# Notebook: a nanobody against a Calx-beta domain

The target is the Calx-beta domain-containing protein from Nostoc sp. 'Peltigera malacea cyanobiont' DB3992.

Target sequence: MTDSLGVATITNDDAPPTISIADVLVKEGTTGMTTNANFVVTLSNEFYQRVIVNYSTSDGTAKESDSDYNFGLGTIIFDYGETSKVISIGVRGDNKVEPNETFFVNIYGAANATFNNNQGVGTIKNDD

Starting nanobody, the first working design: EVQLVESGGGLVQAGGSLRLSCVASGITLGRPNIAWYRQPPGNERDWVATIARDRTLYADSVKGRFTVSRDNAKNTLYLQMNSLEPEDTATYYCWDIKSNIWGQGTLVTVSS

In silico complex, binder last:
Amino acid sequence: MTDSLGVATITNDDAPPTISIADVLVKEGTTGMTTNANFVVTLSNEFYQRVIVNYSTSDGTAKESDSDYNFGLGTIIFDYGETSKVISIGVRGDNKVEPNETFFVNIYGAANATFNNNQGVGTIKNDD
Amino acid sequence: EVQLVESGGGLVQAGGSLRLSCVASGITLGRPNIAWYRQPPGNERDWVATIARDRTLYADSVKGRFTVSRDNAKNTLYLQMNSLEPEDTATYYCWDIKSNIWGQGTLVTVSS
């Protein structure tokens, strides 16, 4: 029952949801331009209390210090009825001919939820 | 290898102050990505604060009372806790987000 007109159904008897973050593949843009890597964060179910989770980025083979991506730090809030949010991380194009690079979005510090997974992998694709 | 060691816990009366230390090795704190957590007796760990780069975040329950700072020469992160309440009683941990390494914790007990 996913389309009941204005009625939310809580199927899990007040069980806190689990939080997931998806991986993202993004093509790096023109040199000097920023493209967004959009990480979708989802809850397994609605919850009657606000669900709050923090995030921060960390390096993989892509480095913040090399300006491959912008450092991200923040908090995501799911109000009643919300099950999906997006974390947008800027990815900067360069003129290097390199293999695909990775960085991470880490989610942590959840209130009213537990984690299915706690890290999204961002892959920066360097198509010619 | 990343290691984090907390210290500075102890018994303090309500309304008092305490400063915790988290000494890091295997990383430098010039570009930190570290969180403080606390675990009240019989409960799960709760997020308290994060320091990442030059920015900090605080849980609502501690905002205005707790402050994170660092001393790069000592590779040490501090949690200054003011206006302590009995509900602040917990074992306090620091956590390096990138490496997923936790310290062993330091116990804070706030008596009324």
């Amino acid at each position: 029952m996913t389309d009941s007109l204005g009625v939310a159904t809580i199927t899990n008897d007040d069980a806190p949801p689990t939080i997931s973050i998806a991986d993202v593949l993004v093509k790096e843009g023109t040199t000097g331009m920023t493209t967004n890597a959009n990480f979708v964060v989802t809850l397994s179910n609605e919850f009657y209390q606000r669900v709050i989770v923090n995030y921060s980025t960390s390096d993989g083979t892509a480095k913040e210090s090399d300006s491959d991506y912008n450092f991200g730090l923040g908090t995501i809030i799911f109000d009643y009825g919300e099950t999906s949010k997006v974390i947008s991380i800027g990815v900067r194009g360069d003129n290097k001919v390199e293999p695909n690079e990775t960085f991470f979005v880490n989610i942590y510090g959840a209130a009213n939820a537990t984690f299915n997974n706690n890290q999204g992998v961002g892959t920066i694709k360097n198509d010619d | 290898e990343v290691q984090l060691v907390e210290s500075g816990g102890g018994l303090v009366q309500a309304g008092g102050s305490l400063r915790l230390s988290c000494v890091a090795s295997g990383i430098t704190l010039g570009r930190p990505n570290i969180a403080w957590y606390r675990q009240p007796p019989g409960n799960e760990r709760d997020w308290v604060a994060t320091i990442a780069r030059d920015r900090t975040l605080y849980a609502d329950s501690v905002k205005g009372r707790f402050t994170v700072s660092r001393d790069n020469a000592k590779n040490t992160l501090y949690l200054q806790m003011n206006s302590l309440e009995p509900e602040d009683t917990a074992t306090y941990y620091c956590w390096d987000i990138k490496s997923n390494i936790w310290g062993q914790g330091t116990l804070v007990t706030v008596s009324s």

Every structure and every binding outcome below is computed; none has been measured at the bench. Residues are numbered straight along each chain shown, not by an antibody scheme.

## CDR2 and CDR3 beside L73 and Y108

The first mutant carries two changes, R55Y in CDR2 and I97G in CDR3. In the working design, the binder's R55 lies against the target's L73, while I97 fills in against the target's N106 and Y108. According to the structural model, R55Y with I97G sharply decreases binding to the target. The model can't settle on a placement for this mutant, so there are no new contacts to read. Glycine has no side chain to replace isoleucine's greasy one, which may matter here, but the two changes aren't separated. The working design stays.

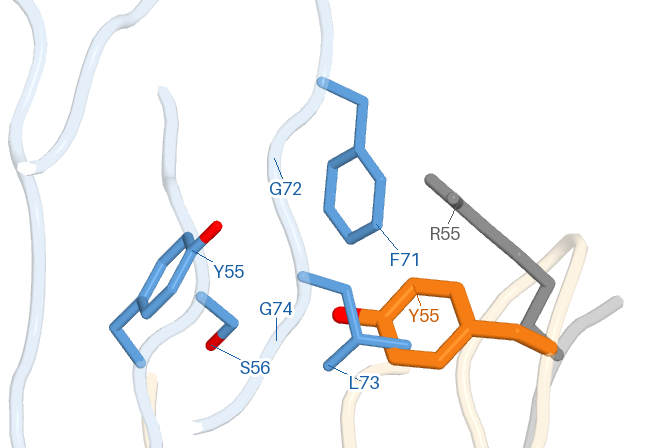
Close-up of R55Y laid onto the earlier design's pose, with the old side chain gray, the new one orange, and the target's Y55, S56, F71, G72, L73 and G74 blue. The close-ups each come from a single predicted structure, whose polar contacts are dashed; the text counts only contacts that most of the models share.

Next come R53K and L57R, both in CDR2. The binder's R53 forms a salt bridge with the target's E64 and also rests on F71; L57 sits against the target's L73. Our model estimates that R53K with L57R strongly diminishes binding. Again no reliable placement emerges. R53K keeps the positive charge, whereas L57R puts a charge where a greasy side chain met a greasy leucine, so L57R is the likelier suspect, though this mutant alone can't prove it. The working design is unchanged.

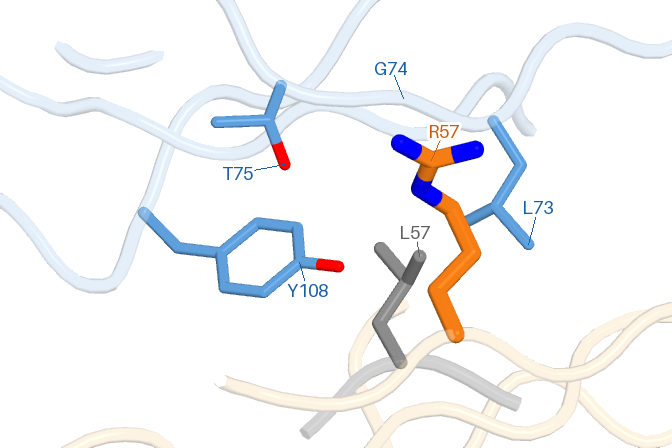
Close-up of L57R, with the target's L73, G74, T75 and Y108 drawn.

## CDR1, CDR2 and CDR3 from E64 to Y108

This mutant joins R31S in CDR1 to K98R in CDR3. The binder's R31 has a salt bridge with the target's E64, and K98 only grazes S58 and D59. Looked at R31S with K98R today. Predicted call: reduces binding. S31 now makes little more than a passing touch on E64. R98 does settle against S58, and the binder's R53 leans on E64 as well. Serine carries no charge to pair with E64, which probably outweighs those gains. The working design carries on.

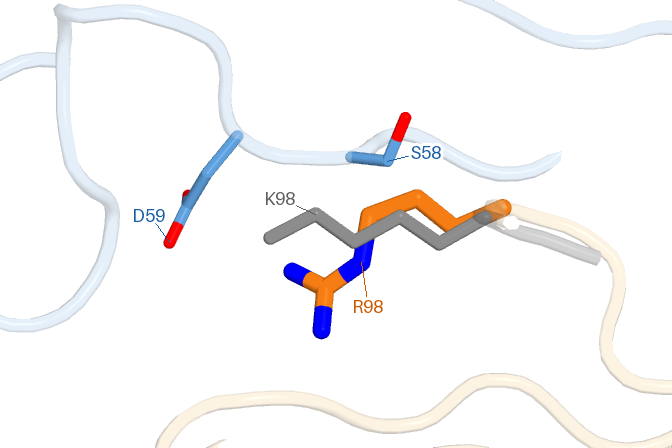
Close-up of K98R, with the target's S58 and D59 drawn.

N33Q in CDR1 is paired with R55Y in CDR2. The binder's N33 hydrogen-bonds to the target's S56 and to the backbone of T57; R55 lies on L73. So, the N33Q, R55Y mutant versus the working design: the mutant is predicted to bind weaker. Yet Q33 keeps both hydrogen bonds, and Y55 covers F71 as well as L73. The binder's A52 loses its contact with F71, perhaps because the bulky tyrosine takes that space. The contacts don't say which change costs more. Neither is kept.

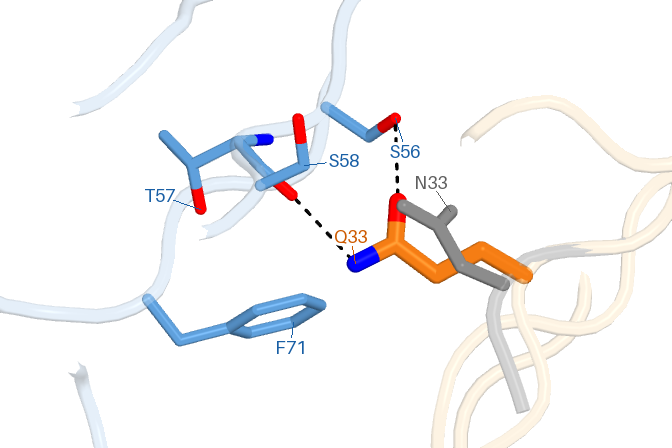
Close-up of N33Q, with the target's S56, T57, S58 and F71 drawn.

T50A is a single change in CDR2. The binder's T50 hydrogen-bonds to the target's Y108 and lies against it. For the T50A mutant, we'd expect binding to be weaker than the working design's. A50 still rests on Y108, but the hydrogen bond is gone, as it must be without threonine's hydroxyl. Elsewhere, L57 picks up N54, and K98 hydrogen-bonds to the backbone of D59. In the prediction, these gains don't make up the loss. T50 stays.

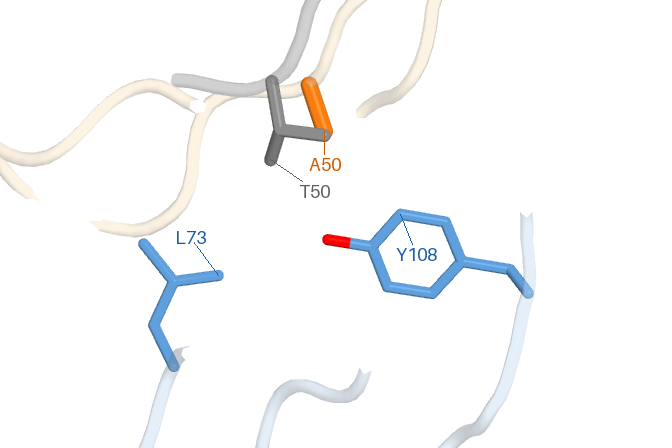
Close-up of T50A, with the target's L73 and Y108 drawn.

## CDR2 and CDR3 around F71, L73 and N106

R55K in CDR2 comes with I97H in CDR3. As before, the binder's R55 covers the target's L73, and I97 sits on N106 and Y108. According to the structural model, R55K with I97H greatly decreases binding to the target. No dependable pose comes out, so the new contacts remain unknown. R55K preserves the charge, while I97H swaps a greasy side chain for a polar ring, a plausible but unisolated cause. The working design remains.

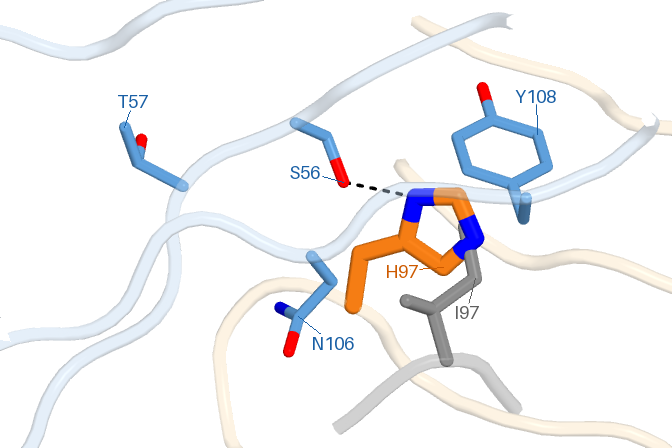
Close-up of I97H, with the target's S56, T57, N106 and Y108 drawn.

R53Q and L57F both fall in CDR2. The binder's R53 holds its salt bridge with the target's E64 and touches F71; L57 lies on L73. Our model estimates that R53Q with L57F severely diminishes binding. The placement is too uncertain to interpret. Glutamine can't form a salt bridge, and phenylalanine is bulkier than leucine; either could contribute, and nothing here separates them. Both changes are dropped.

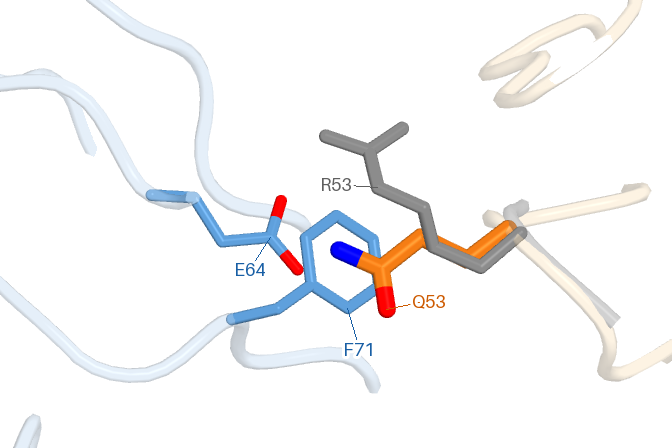
Close-up of R53Q laid onto the earlier design's pose, with the target's E64 and F71 drawn.

## CDR1 in company with CDR2 and CDR3

N33Y in CDR1 and I97Y in CDR3 put two tyrosines into one mutant. The binder's N33 supplies hydrogen bonds to the target's S56 and the backbone of T57, and I97 packs against N106 and Y108. Looked at N33Y with I97Y today. Predicted call: reduces binding, by a wide margin. The model finds no trustworthy pose. Two large aromatic rings replacing smaller side chains may simply be too much bulk, but the blame can't be divided. The working design holds.

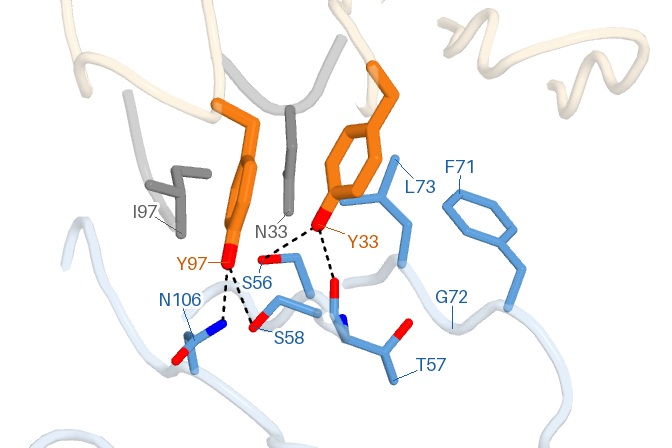
Close-up of N33Y and I97Y, with the target's S56, T57, S58, F71, G72, L73 and N106 drawn.

G30E in CDR1 travels with R53Y in CDR2. The binder's G30 has no lasting contact with the target; R53 has the salt bridge with E64 and the contact with F71. So, the G30E, R53Y mutant versus the working design: the mutant is predicted to bind weaker. E30 finds no lasting partner either. Y53 keeps F71 but, being uncharged, gives up the salt bridge. That loss is a likely reason, with the added negative charge of E30 not ruled out. The working design continues.

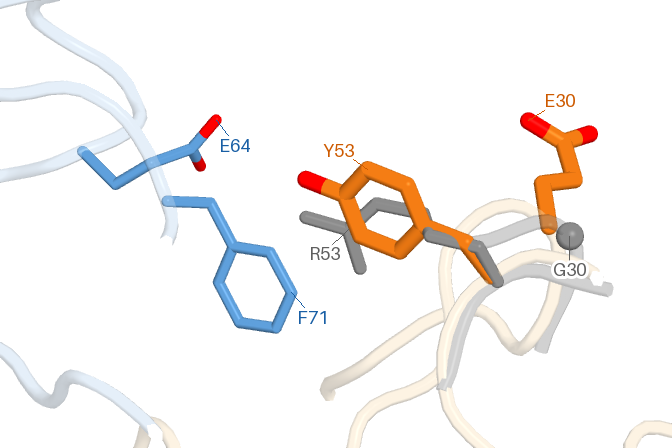
Close-up of R53Y and G30E, the old binder laid onto the new pose, with the target's E64 and F71 drawn.

R31Y in CDR1 is combined with I97T in CDR3. The binder's R31 is bridged to the target's E64, and I97 covers N106 and Y108. For the R31Y, I97T mutant, we'd expect binding to be much weaker than the working design's. Y31 has no stable contact with the target, and T97 retains N106 but leaves Y108. One change removes a charge pair and the other trims a greasy contact, so both may contribute. R31 and I97 stay.

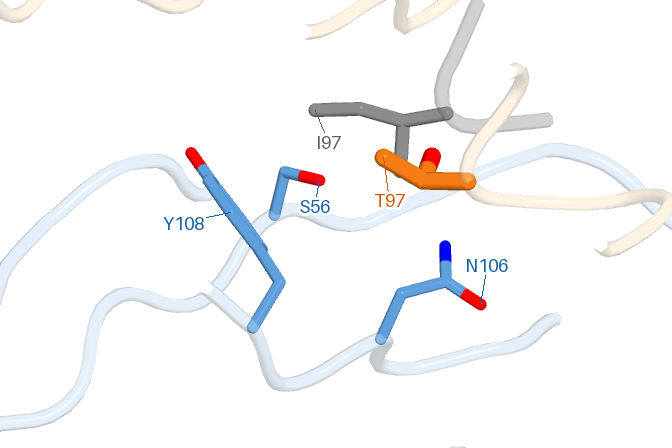
Close-up of I97T, with the target's S56, N106 and Y108 drawn.

N33I in CDR1 and I97F in CDR3 make the next mutant. The binder's N33 hydrogen-bonds to the target's S56 and to T57's backbone; I97 sits on N106 and Y108. According to the structural model, N33I with I97F decreases binding to the target. F97 keeps both its neighbours, but I33 merely brushes S56 and T57. The binder's W47 also loses Y108, and A52 loses F71. Isoleucine's side chain can't hydrogen-bond, which probably hurts at 33, though F97 may play a part. The working design stands.

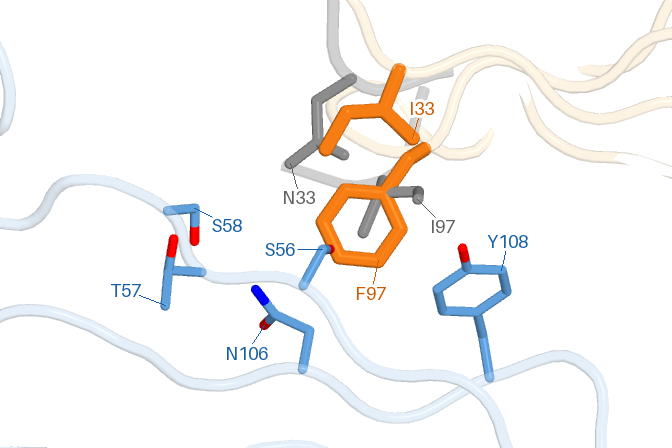
Close-up of I97F and N33I, with the target's S56, T57, S58, N106 and Y108 drawn.

## CDR2 over F71 and L73

R55T tests position 55 by itself. The binder's R55 lies along the target's L73. Our model estimates that R55T diminishes binding. T55 still touches L73, so the listed contacts don't explain the drop. Threonine is shorter and uncharged, and may offer this surface less than arginine does. R55 is retained.

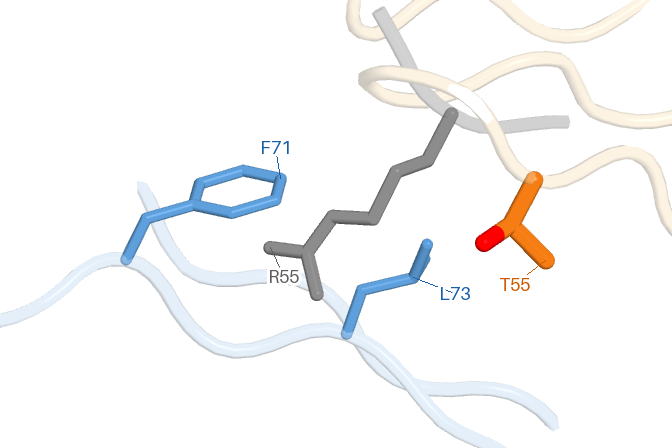
Close-up of R55T, with the target's F71 and L73 drawn.

A52K is another lone change. The binder's small A52 fits against the target's F71 and L73. Looked at A52K today. Predicted call: reduces binding. That is surprising on contacts alone: K52 forms a salt bridge with E64, hydrogen-bonds to the backbone of T57, and covers F71, G72 and L73. But the binder's K98 now lies near the target's K63, two like charges that should repel. This may be part of the cost. A52 stays for now.

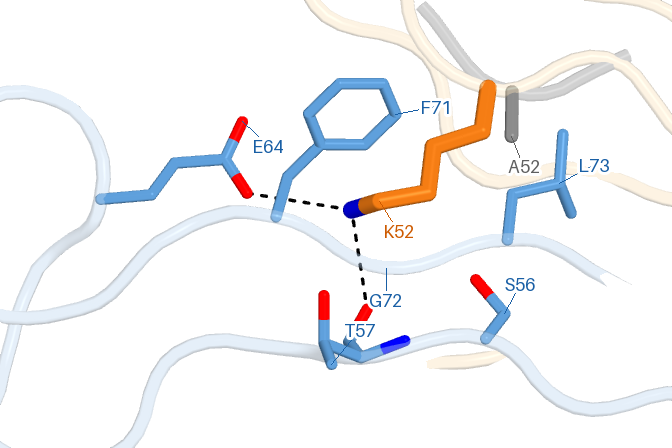
Close-up of A52K, with the target's S56, T57, E64, F71, G72 and L73 drawn.

A52L puts a greasy side chain at the same spot, where the binder's A52 meets the target's F71 and L73. So, the A52L mutant versus the working design: the mutant is predicted to bind far weaker. No firm pose appears. Bulk alone is a poor explanation, since lysine is also large and still gave a readable pose here. The reason stays open, and A52 remains.

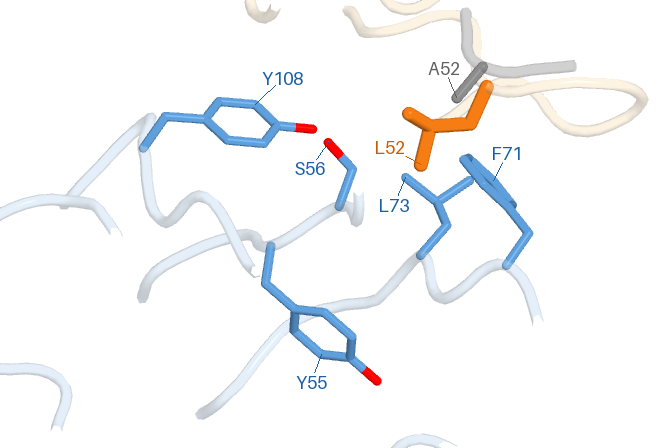
Close-up of A52L laid onto the earlier design's pose, with the target's Y55, S56, F71, L73 and Y108 drawn.

L57R returns, this time without R53K. The binder's L57 rests on the target's L73. For the L57R mutant, we'd expect binding to be far weaker than the working design's. The pose is lost once more. So L57R is enough by itself to produce the predicted collapse seen in the earlier pair, while the effect of R53K remains unknown. A charged side chain is probably a poor match for the greasy L73. L57 stays.

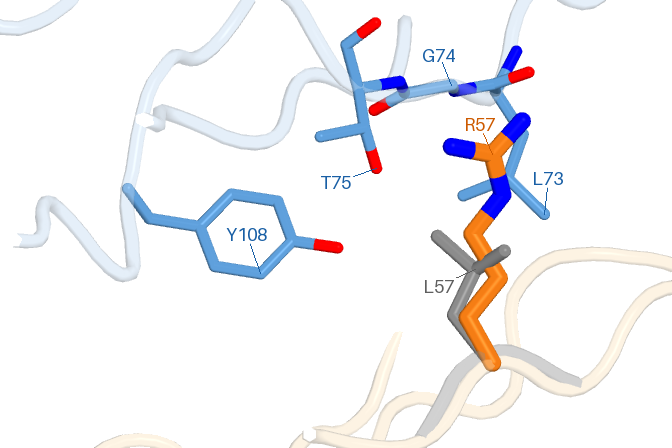
Close-up of L57R laid onto the earlier design's pose, with the target's L73, G74, T75 and Y108 drawn.

## CDR3 near N106

N100K changes a CDR3 residue that has no lasting contact with the target. According to the structural model, N100K increases binding to the target. K100 now hydrogen-bonds to the target's N106. Lysine's longer side chain likely reaches a polar partner that asparagine's does not. N100K is carried forward, and the working design now has K100.

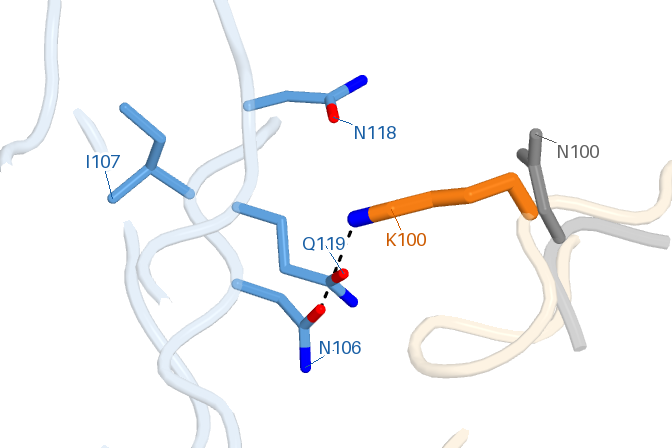
Close-up of N100K, with the target's N106, I107, N118 and Q119 drawn.

I97V is made on that new background, where the binder's I97 packs against the target's S56 as well as N106 and Y108. Our model estimates that I97V does not noticeably change binding. V97 keeps N106 and Y108 but lets go of S56. Valine is slightly smaller yet just as greasy, which fits a near-neutral result. With nothing gained, the working design keeps I97.

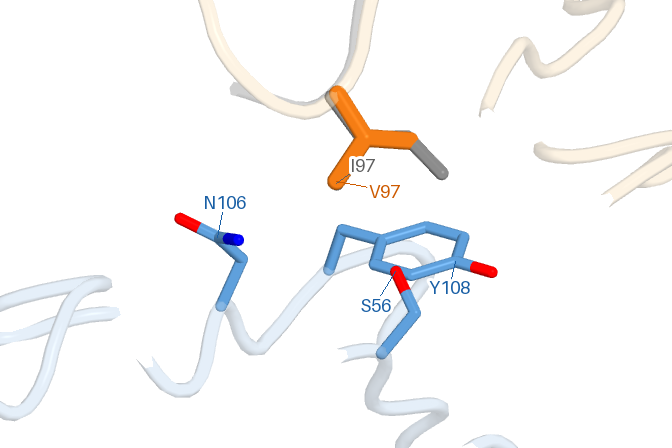
Close-up of I97V, with the target's S56, N106 and Y108 drawn.

## CDR2 between E64 and L73

A52K comes back, now joined by R53G. The binder's A52 covers the target's F71 and L73; R53 has the salt bridge with E64 and also touches F71. Looked at A52K with R53G today. Predicted call: enhances binding. G53 has no lasting contact, but K52 takes over the salt bridge with E64. It also hydrogen-bonds to T57 and to the backbones of T57 and G72, and lies against T57, F71 and L73. The binder's R55 shifts from L73 to F71.

Removing R53 may relieve crowding between positive charges. Still, R53G was never tried alone, and K100 was absent when A52K was tested by itself. Both changes are carried forward.

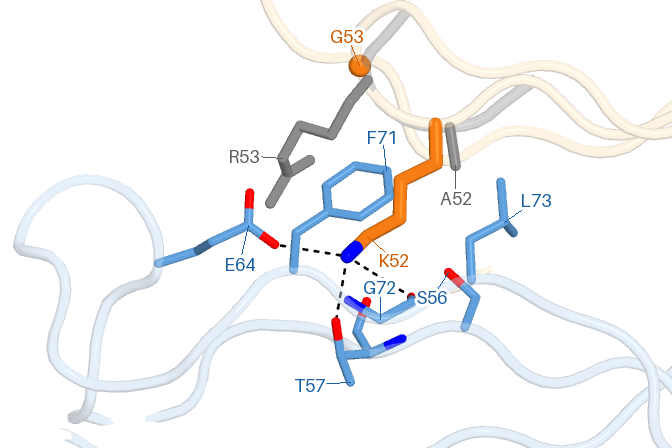
Close-up of A52K and R53G, with the target's S56, T57, E64, F71, G72 and L73 drawn.

T50I and L57F are both in CDR2. The binder's T50 hydrogen-bonds to the target's Y108 and rests on it; L57 sits against L73 and G74. So, the T50I, L57F mutant versus the working design: the mutant is predicted to bind far weaker. No usable pose results. Isoleucine lacks the hydroxyl that T50 uses, and phenylalanine adds bulk at 57, but the pair can't be untangled. Neither change is kept.

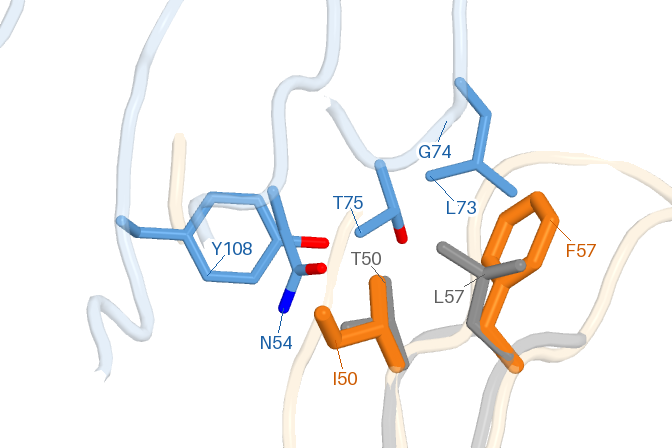
Close-up of L57F and T50I laid onto the earlier design's pose, with the target's N54, L73, G74, T75 and Y108 drawn.

## The complete interface

The best design overall is the working design with N100K, A52K and R53G. It is predicted to bind far more strongly than the starting nanobody.

Final nanobody sequence: EVQLVESGGGLVQAGGSLRLSCVASGITLGRPNIAWYRQPPGNERDWVATIKGDRTLYADSVKGRFTVSRDNAKNTLYLQMNSLEPEDTATYYCWDIKSKIWGQGTLVTVSS

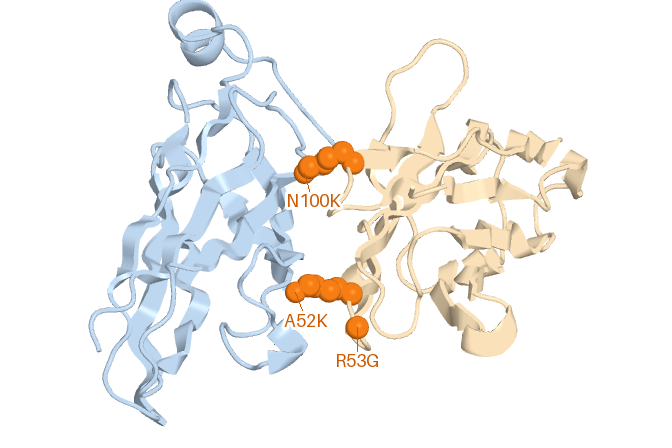
The whole final complex, target pale blue and binder pale orange, with the side chains that differ from the start as orange spheres.

## What this target wants from a binder

The predictions favor positive charge facing the target's E64. In the final design R31 and K52 supply it. Both mutants that lose R31 are predicted to be weaker, though each carries a second change. Position 52 depends on its surroundings: lysine alone is unfavorable in the earlier background, but favorable with G53 once K100 is present. Leucine there is strongly disfavored.

Beside L73, position 57 favors leucine. Arginine alone is enough to lose the predicted pose, and phenylalanine appears only in pairs that lose it too. Position 55 favors arginine over threonine; tyrosine and lysine also fare badly there, but only alongside other changes.

Around Y108, position 50 favors threonine, whose hydroxyl makes a hydrogen bond that alanine can't. Position 97 favors a mid-sized, greasy side chain: isoleucine and valine are predicted to be equivalent. Glycine, threonine, histidine, phenylalanine and tyrosine all occur in weaker pairs, so their separate costs are uncertain.

Near S56 and T57, asparagine at 33 is the safest choice. Glutamine preserves its hydrogen bonds, but its own effect is unresolved, while isoleucine loses them. At 100, lysine is favored for its reach to N106.

The broader lesson is to match charge to E64, keep grease against L73 and Y108, and avoid judging a change by its number of contacts alone. A52K shows why: the same lysine is predicted to hurt in one setting and to belong to an improvement in another.